Q: The target is a DUF192 domain-containing protein, with this sequence: MGTWRNGIGSFTVEGRGEAVDLEIAASYGTRRRGLLGRDGIDGALLITPCSSVHTFRMRMTIDVAYLDRELRVLHVHTLKPGRLSRPRPRARHVLESGAGTMERWGIRPGARLTVETREKQEDR

The starting binder is a nanobody, numbered sequentially along its chain: QVQLQESGGGLVQAGGSLRLSCKASGIIVKFSTMTWYRQAPGKERELVALIIDDDFTKTVDSVKGRFTISRDNVQNTVYLEMNNLKPEDTAVYYCNANDQRDGLVYWGQGTQVTVSS

Modelled complex:
């Protein structure tokens, strides 16, 4: 697993074939922002490095998965706005999405994700 | 190496005040989510207050209006000003940092606060 960069990509859950669109927040500024200011997201946001999240000042309820270094799911839960998650020492990445979506995608403790990144759009 | 060192605890009469400090090294408090937790005997560790950005703070309802979290980015220190202390505030108080640069969480060793009636 190399150094992460801001960008886009997709992920799959091992044993399932569906690819899900992914935004990647790797810089300090983008990790701090998270999904702040949004009313929804079509896929998921990967925040990395990250081991704890809060939902203060958010406008949406989210599903949150905490991932270890190998992208295995340690814990999944739903957070309403105005919450702070408890710290998870083994977590290295956090995945965030719209409420109810992680169950639909089969994201549960023990699942492993594979992430494919794409180059940023540079032709602008 | 990251270290969080709490100080300022002690024994105080009900209605009194204390100021806890958490001096950090190896991380920069400005770029971290800084949190105070407390743990009373036989109870789970619970959130007390947090500070996230330059000016966003939150305290839990049980201490609202009595406790204030702040930080000094020059001294790399986080404070918990505790006023009108009550016996139920008796606990070990822990400083916690979620360092936004490495994404990791660090704990201090804790400082005892004891409020006598």
């Amino acid at each position: 697993m190399g150094t992460w960069r801001n960008g886009i990509g997709s992920f799959t859950v091992e044993g399932r074939g569906e690819a899900v669109d992914l935004e990647i927040a790797a810089s300090y500024g983008t990790r701090r922002r998270g999904l702040l200011g949004r009313d929804g997201i079509d896929g998921a946001l990967l925040i990395t490095p990250c081991s704890s999240v809060h939902t203060f000042r958010m406008r949406m309820t989210i599903d949150v998965a905490y991932l270890d270094r190998e992208l295995r799911v340690l814990h999944v839960h739903t957070l309403k706005p105005g919450r702070l998650s408890r710290p998870r020492p083994r977590a290295r990445h956090v995945l965030e999405s719209g409420a109810g979506t992680m169950e639909r995608w089969g994201i549960r403790p023990g699942a492993r994700l594979t992430v494919e990144t794409r180059e940023k759009q540079e032709d602008r | 190496q990251v270290q969080l060192q709490e100080s300022g605890g002690g024994l105080v009469q009900a209605g009194g005040s204390l100021r806890l400090s958490c001096k950090a090294s190896g991380i920069i408090v400005k770029f971290s989510t800084m949190t105070w937790y407390r743990q009373a005997p036989g109870k789970e560790r619970e959130l007390v207050a947090l500070i996230i950005d330059d000016d966003f703070t939150k305290t839990v309802d049980s201490v609202k209006g009595r406790f204030t979290i702040s930080r000094d980015n020059v001294q790399n220190t986080v404070y918990l000003e505790m006023n009108n202390l009550k016996p139920e505030d008796t606990a070990v108080y822990y400083c916690n940092a979620n360092d936004q640069r490495d994404g990791l969480v660090y704990w201090g060793q804790g400082t005892q606060v004891t409020v006598s009636s």

A: All structures and binding outcomes here are computed predictions, not measurements.

Q: Say we engineer F56D into the binder's CDR2. Gain, loss, or no real change in predicted binding?

A: The parent, our best design so far, has no reliable pose, so its F56 has no known partners. The prediction is a loss. Trading the aromatic ring for an acid leaves the pose unresolved.

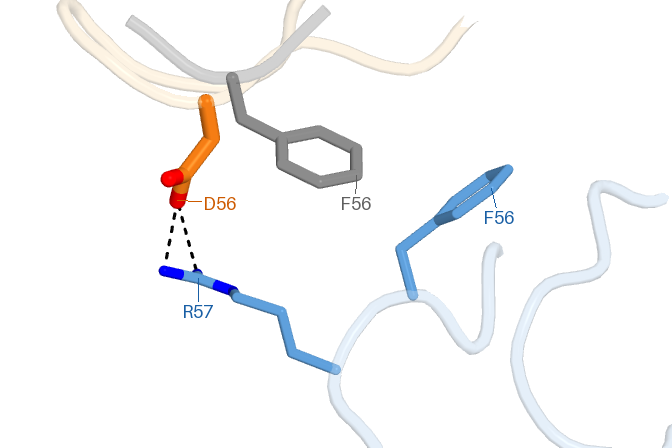
Binder F56D near target F56 and R57, with the old side chain gray, the new one orange and target residues blue. These views use one predicted model apiece and draw its polar contacts as dashes; the text goes by what most predictions agree on, which may be fewer bonds.

Q: Say whether T35S in CDR1 plus D53N in CDR2, neither at a site with known contacts, raises predicted binding.

A: It doesn't; it lowers it. The pose stays uncertain, and this trial cannot separate the lost methyl from the lost charge.

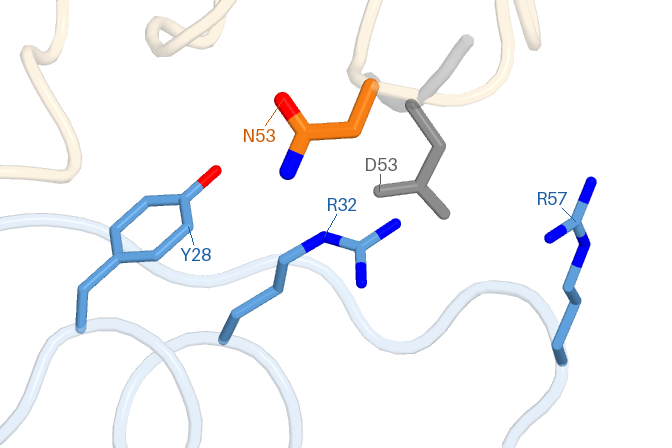
Binder D53N near target Y28, R32 and R57.

Q: Does F56L with L104G in CDR3, again with no known contacts, bring about stronger predicted binding than the parent's?

A: No, it weakens. Both mutations remove hydrophobic bulk, but without a dependable pose neither can be blamed.

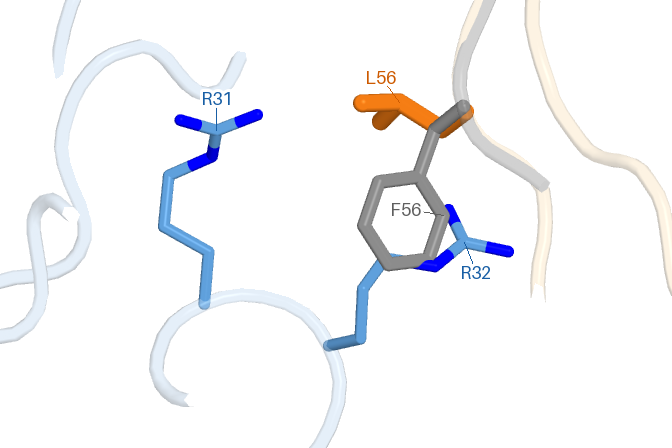
Binder F56L with target R31 and R32, the old binder overlaid on the new pose.

Q: Say we put G103A into CDR3, where the glycine has no established partner. Gain, loss, or no real change?

A: A predicted loss. Alanine restricts the backbone more than glycine does, but no trustworthy contacts emerge to explain the result.

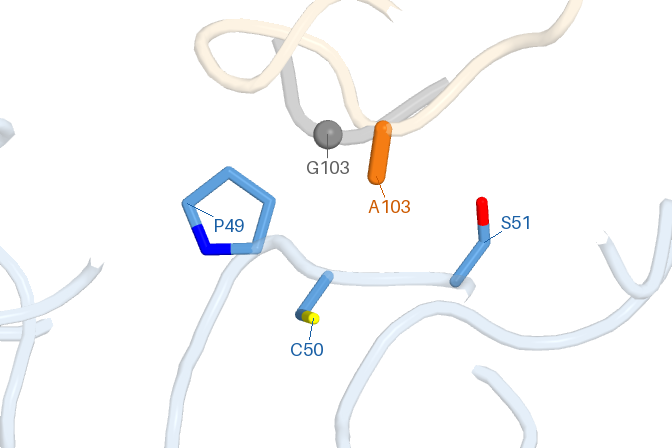
Binder G103A near target P49, C50 and S51.

Q: Say whether L104M, replacing a leucine of unknown placement, raises modelled binding.

A: It doesn't; binding is about flat. The flexible methionine rests against target R92, apparently to little benefit, and the parent stays.

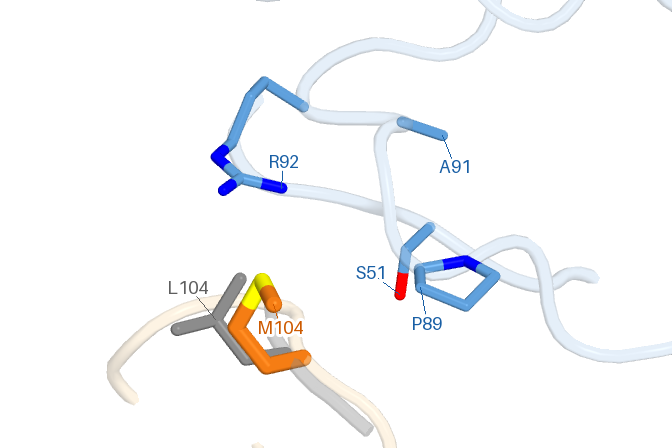
Binder L104M near target S51, P89, A91 and R92.

Q: Does D53F, at an aspartate still without defined contacts, strengthen predicted binding?

A: No, it weakens. A large ring replaces a small acid, and the docking remains too uncertain to say why that hurts.

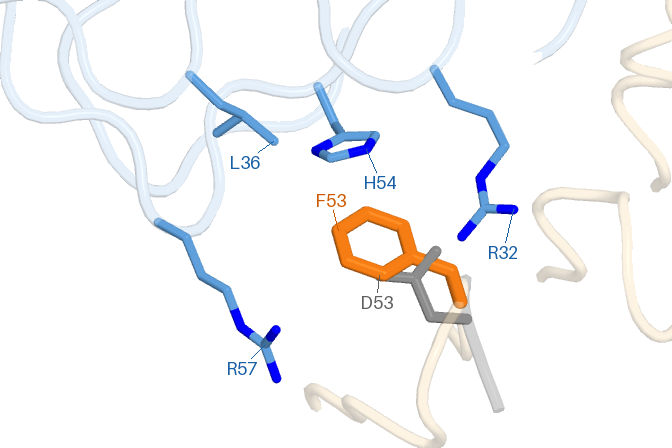
Binder D53F near target R32, L36, H54 and R57.

Q: Say we make I52V in CDR2, where the isoleucine's partners are unknown. Gain, loss, or no real change?

A: A predicted loss. Valine is one carbon smaller, and no settled pose appears to show whether reach is the problem.

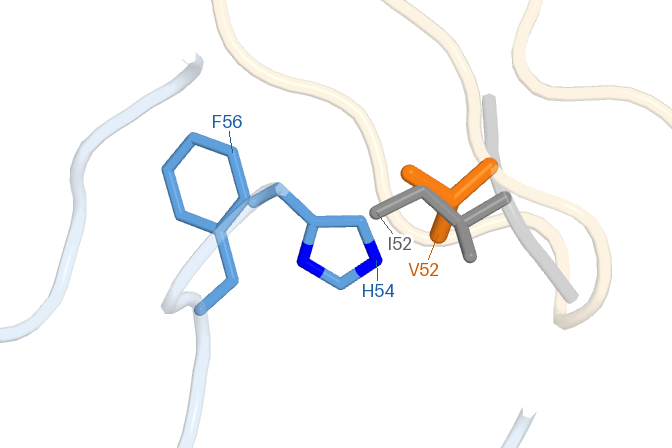
Binder I52V near target H54 and F56.

Q: Say whether D53N alone, on the same unplaced parent, raises predicted binding.

A: It doesn't; it lowers it, even without T35S. The pose is still unclear, but asparagine nearly matches aspartate in shape, which suggests the charge matters.

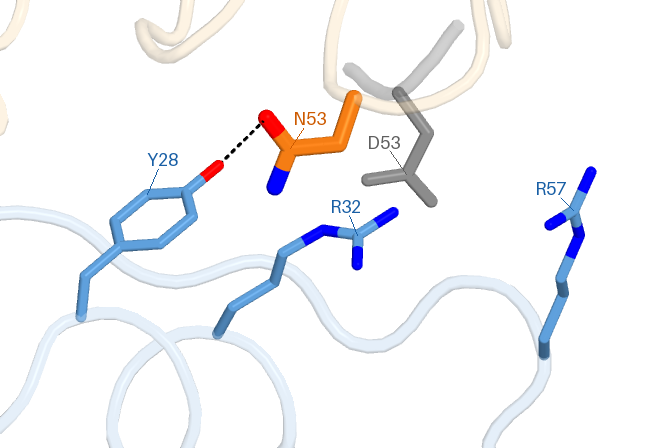
Binder D53N near target Y28, R32 and R57.

Q: Does I52L with V105I in CDR3, both at sites without assigned contacts, bring about stronger predicted binding?

A: Yes, and a credible pose appears. Binder L52 lies against target H54 and F56, while I105 meets target S51 and P87. Leucine's different branching and isoleucine's extra carbon may fit these loop surfaces better, though the credit cannot be divided. Both carry forward into the new parent.

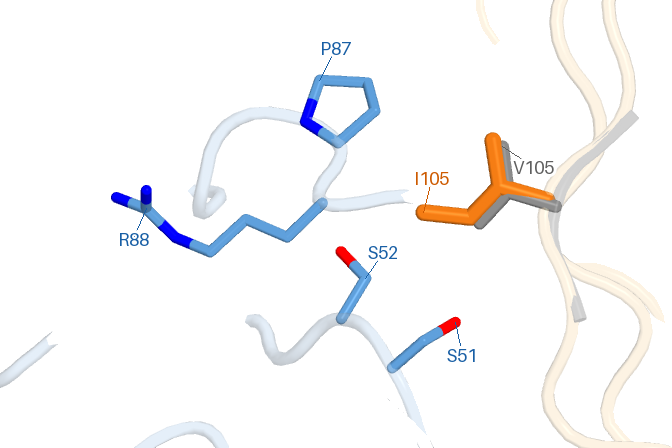
Binder V105I near target S51, S52, P87 and R88.

Q: Binder D54, in CDR2, forms a salt bridge with target R57. Say we engineer D54A. Gain, loss, or no real change?

A: A predicted loss. Alanine makes no lasting contact, and neighboring D53 loses its hydrogen bond to target Y28 and its contact with target R32. The salt bridge probably helps position this stretch of CDR2.

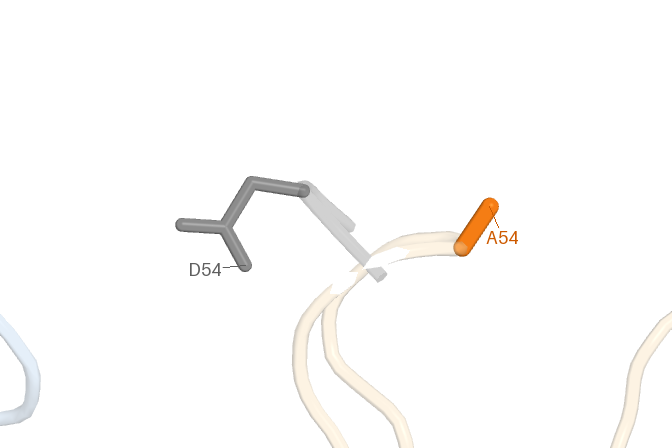
Binder D54A, the old binder overlaid on the new pose, with no target residue close enough to draw.

Q: Binder F56 now leans on target F56 and R57. Say whether F56V raises predicted binding.

A: It doesn't; it lowers it sharply, and the pose is no longer reliable. A broad ring can cover both an aromatic neighbor and an arginine, which valine is probably too small to do. The earlier setbacks with aspartate and leucine fit that reading.

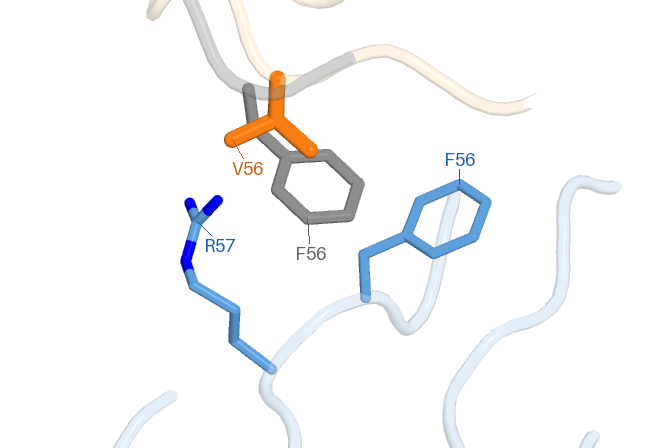
Binder F56V near target F56 and R57.

Q: Binder L52 touches target H54 and F56. Does L52M bring about stronger predicted binding?

A: No, it weakens greatly, and the model cannot place the binder with confidence. Methionine is also hydrophobic, so shape seems to matter: leucine's fork may fill this spot better than a flexible chain or a shorter valine.

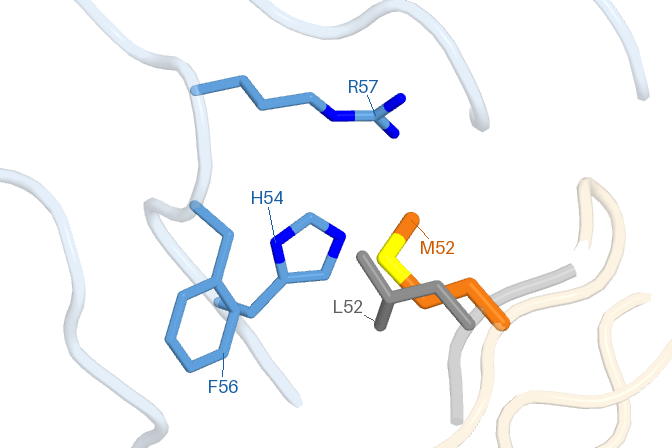
Binder L52M near target H54, F56 and R57.

Q: The backbone of binder G103 now makes hydrogen bonds with target S51, including one to its backbone. Say we engineer G103A into this parent. Gain, loss, or no real change?

A: A predicted gain, and it is kept. A103 gives up the backbone-to-backbone bond but still hydrogen-bonds to S51 and nestles against target P49 and C50. Binder L47 reaches target L84 and binder N98 bonds to S51, while binder Q100 and W107 lose touch with target Y28 and P87, respectively. This mutation hurt the starting design, so the methyl may help only once I52L and V105I have settled the pose.

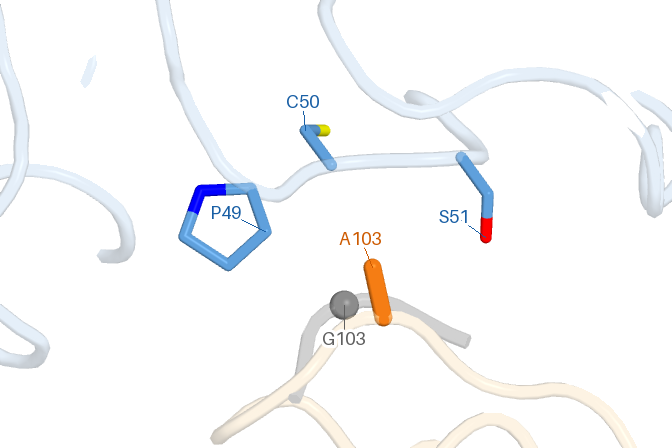
Binder G103A near target P49, C50 and S51.

Q: Binder I105 sits against target P87 and R88. Say whether I105E raises predicted binding.

A: It doesn't; it lowers it steeply, leaving no dependable pose. An acid might seem suited to arginine, but this spot likely needs nonpolar contact with the proline ring and the arginine's carbon chain.

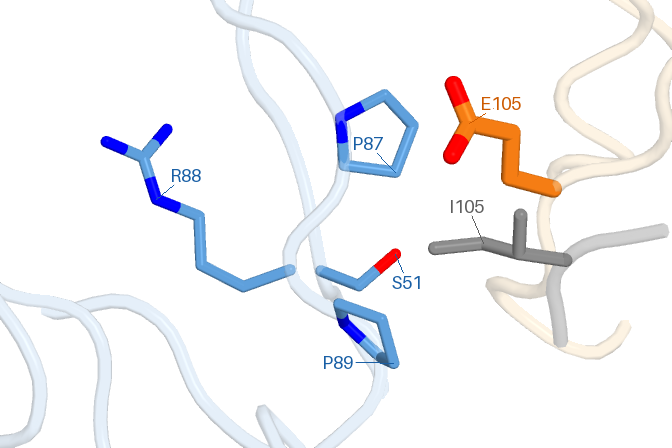
Binder I105E near target S51, P87, R88 and P89.

Q: Binder T33, in CDR1, has no consistent target contact. Does T33I bring about stronger predicted binding?

A: Yes, and it joins the parent. I33 only grazes target H54. The backbone of binder D102 gains a hydrogen bond to target R92, while binder L47 leaves target L84. So light a touch hardly explains the gain; the isoleucine may act by adjusting nearby loops.

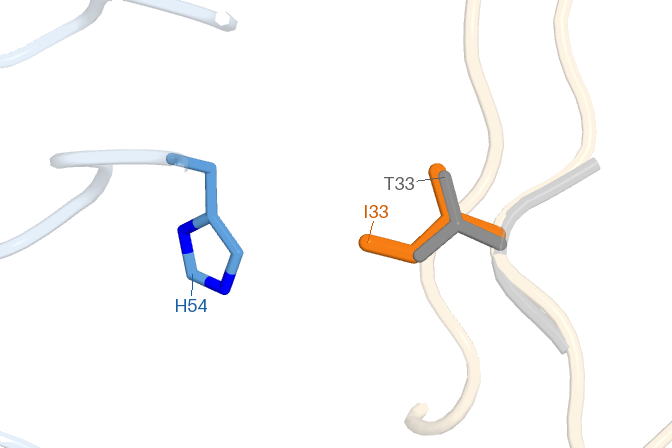
Binder T33I near target H54.

Q: Binder D54 pairs with target R57, and binder L104 just brushes target R92. Say we combine D54E and L104D. Gain, loss, or no real change?

A: A large predicted loss. D104 forms a salt bridge with R92 and binder L47 regains target L84, but E54 holds no stable contact, and binder D53 again loses target Y28 and R32. The echo of D54A suggests that position 54 needs aspartate's length as well as its charge, although neither mutation is isolated here.

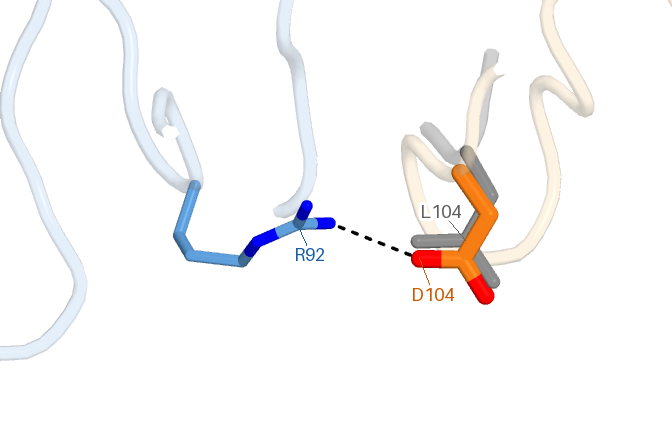
Binder L104D near target R92.

Q: Binder N98, in CDR3, hydrogen-bonds to target S51 and S52. Say whether N98S raises predicted binding.

A: It doesn't; it lowers it. Serine keeps only the bond to S52, probably because its short hydroxyl cannot span both serines as the amide does.

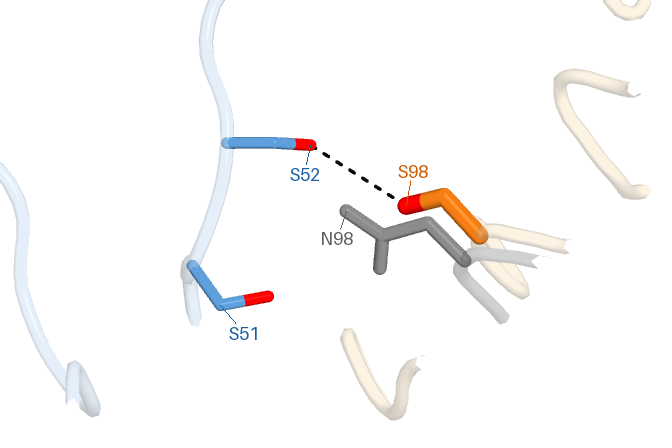
Binder N98S near target S51 and S52.

Q: Which design is best overall?

A: The one carrying T33I, I52L, G103A and V105I. It is predicted to bind far better than the start, with a moderately confident interface. Its sequence is: QVQLQESGGGLVQAGGSLRLSCKASGIIVKFSIMTWYRQAPGKERELVALILDDDFTKTVDSVKGRFTISRDNVQNTVYLEMNNLKPEDTAVYYCNANDQRDALIYWGQGTQVTVSS

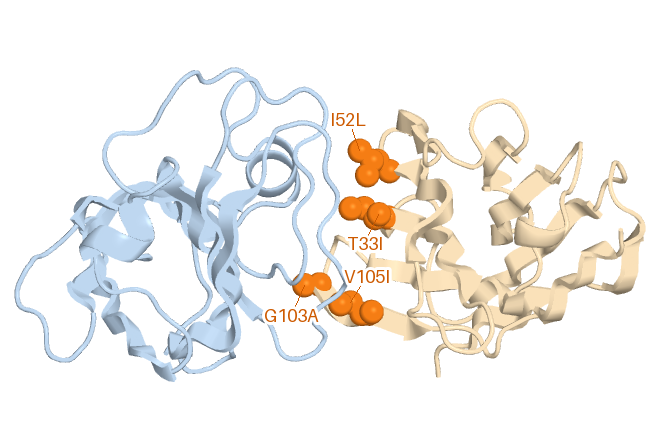
The final complex, target pale blue and binder pale orange, with side chains that differ from the start as orange spheres.

Q: What does this target want from a binder?

A: The predictions favor an interface carried by CDR2 and CDR3. In CDR2, they favor leucine at 52 against target H54 and phenylalanine at 56 against target F56 and R57, with binder L50 and K58 also flanking target F56. They favor aspartates at 53 and 54: the first bonds to Y28 and forms a salt bridge with R32 on the target's helix, and the second pairs with target R57.

In CDR3, they favor asparagine at 98 to span target S51 and S52, nonpolar isoleucine at 105 against target P87 and R88, and, once the pose is established, alanine at 103 beside target P49 and C50. Backbone hydrogen bonds link binder Q100 and R101 to target R31, and binder D102 to target R92. Isoleucine at 33 in CDR1 also helps, perhaps indirectly.

The predictions disfavor removing either CDR2 acid, losing the ring at 56, putting methionine or valine at 52, or shortening 98. Nor is a nearby arginine reason enough to add an acid: the designs with one at 56, 104 or 105 are all predicted to bind less well than their parents.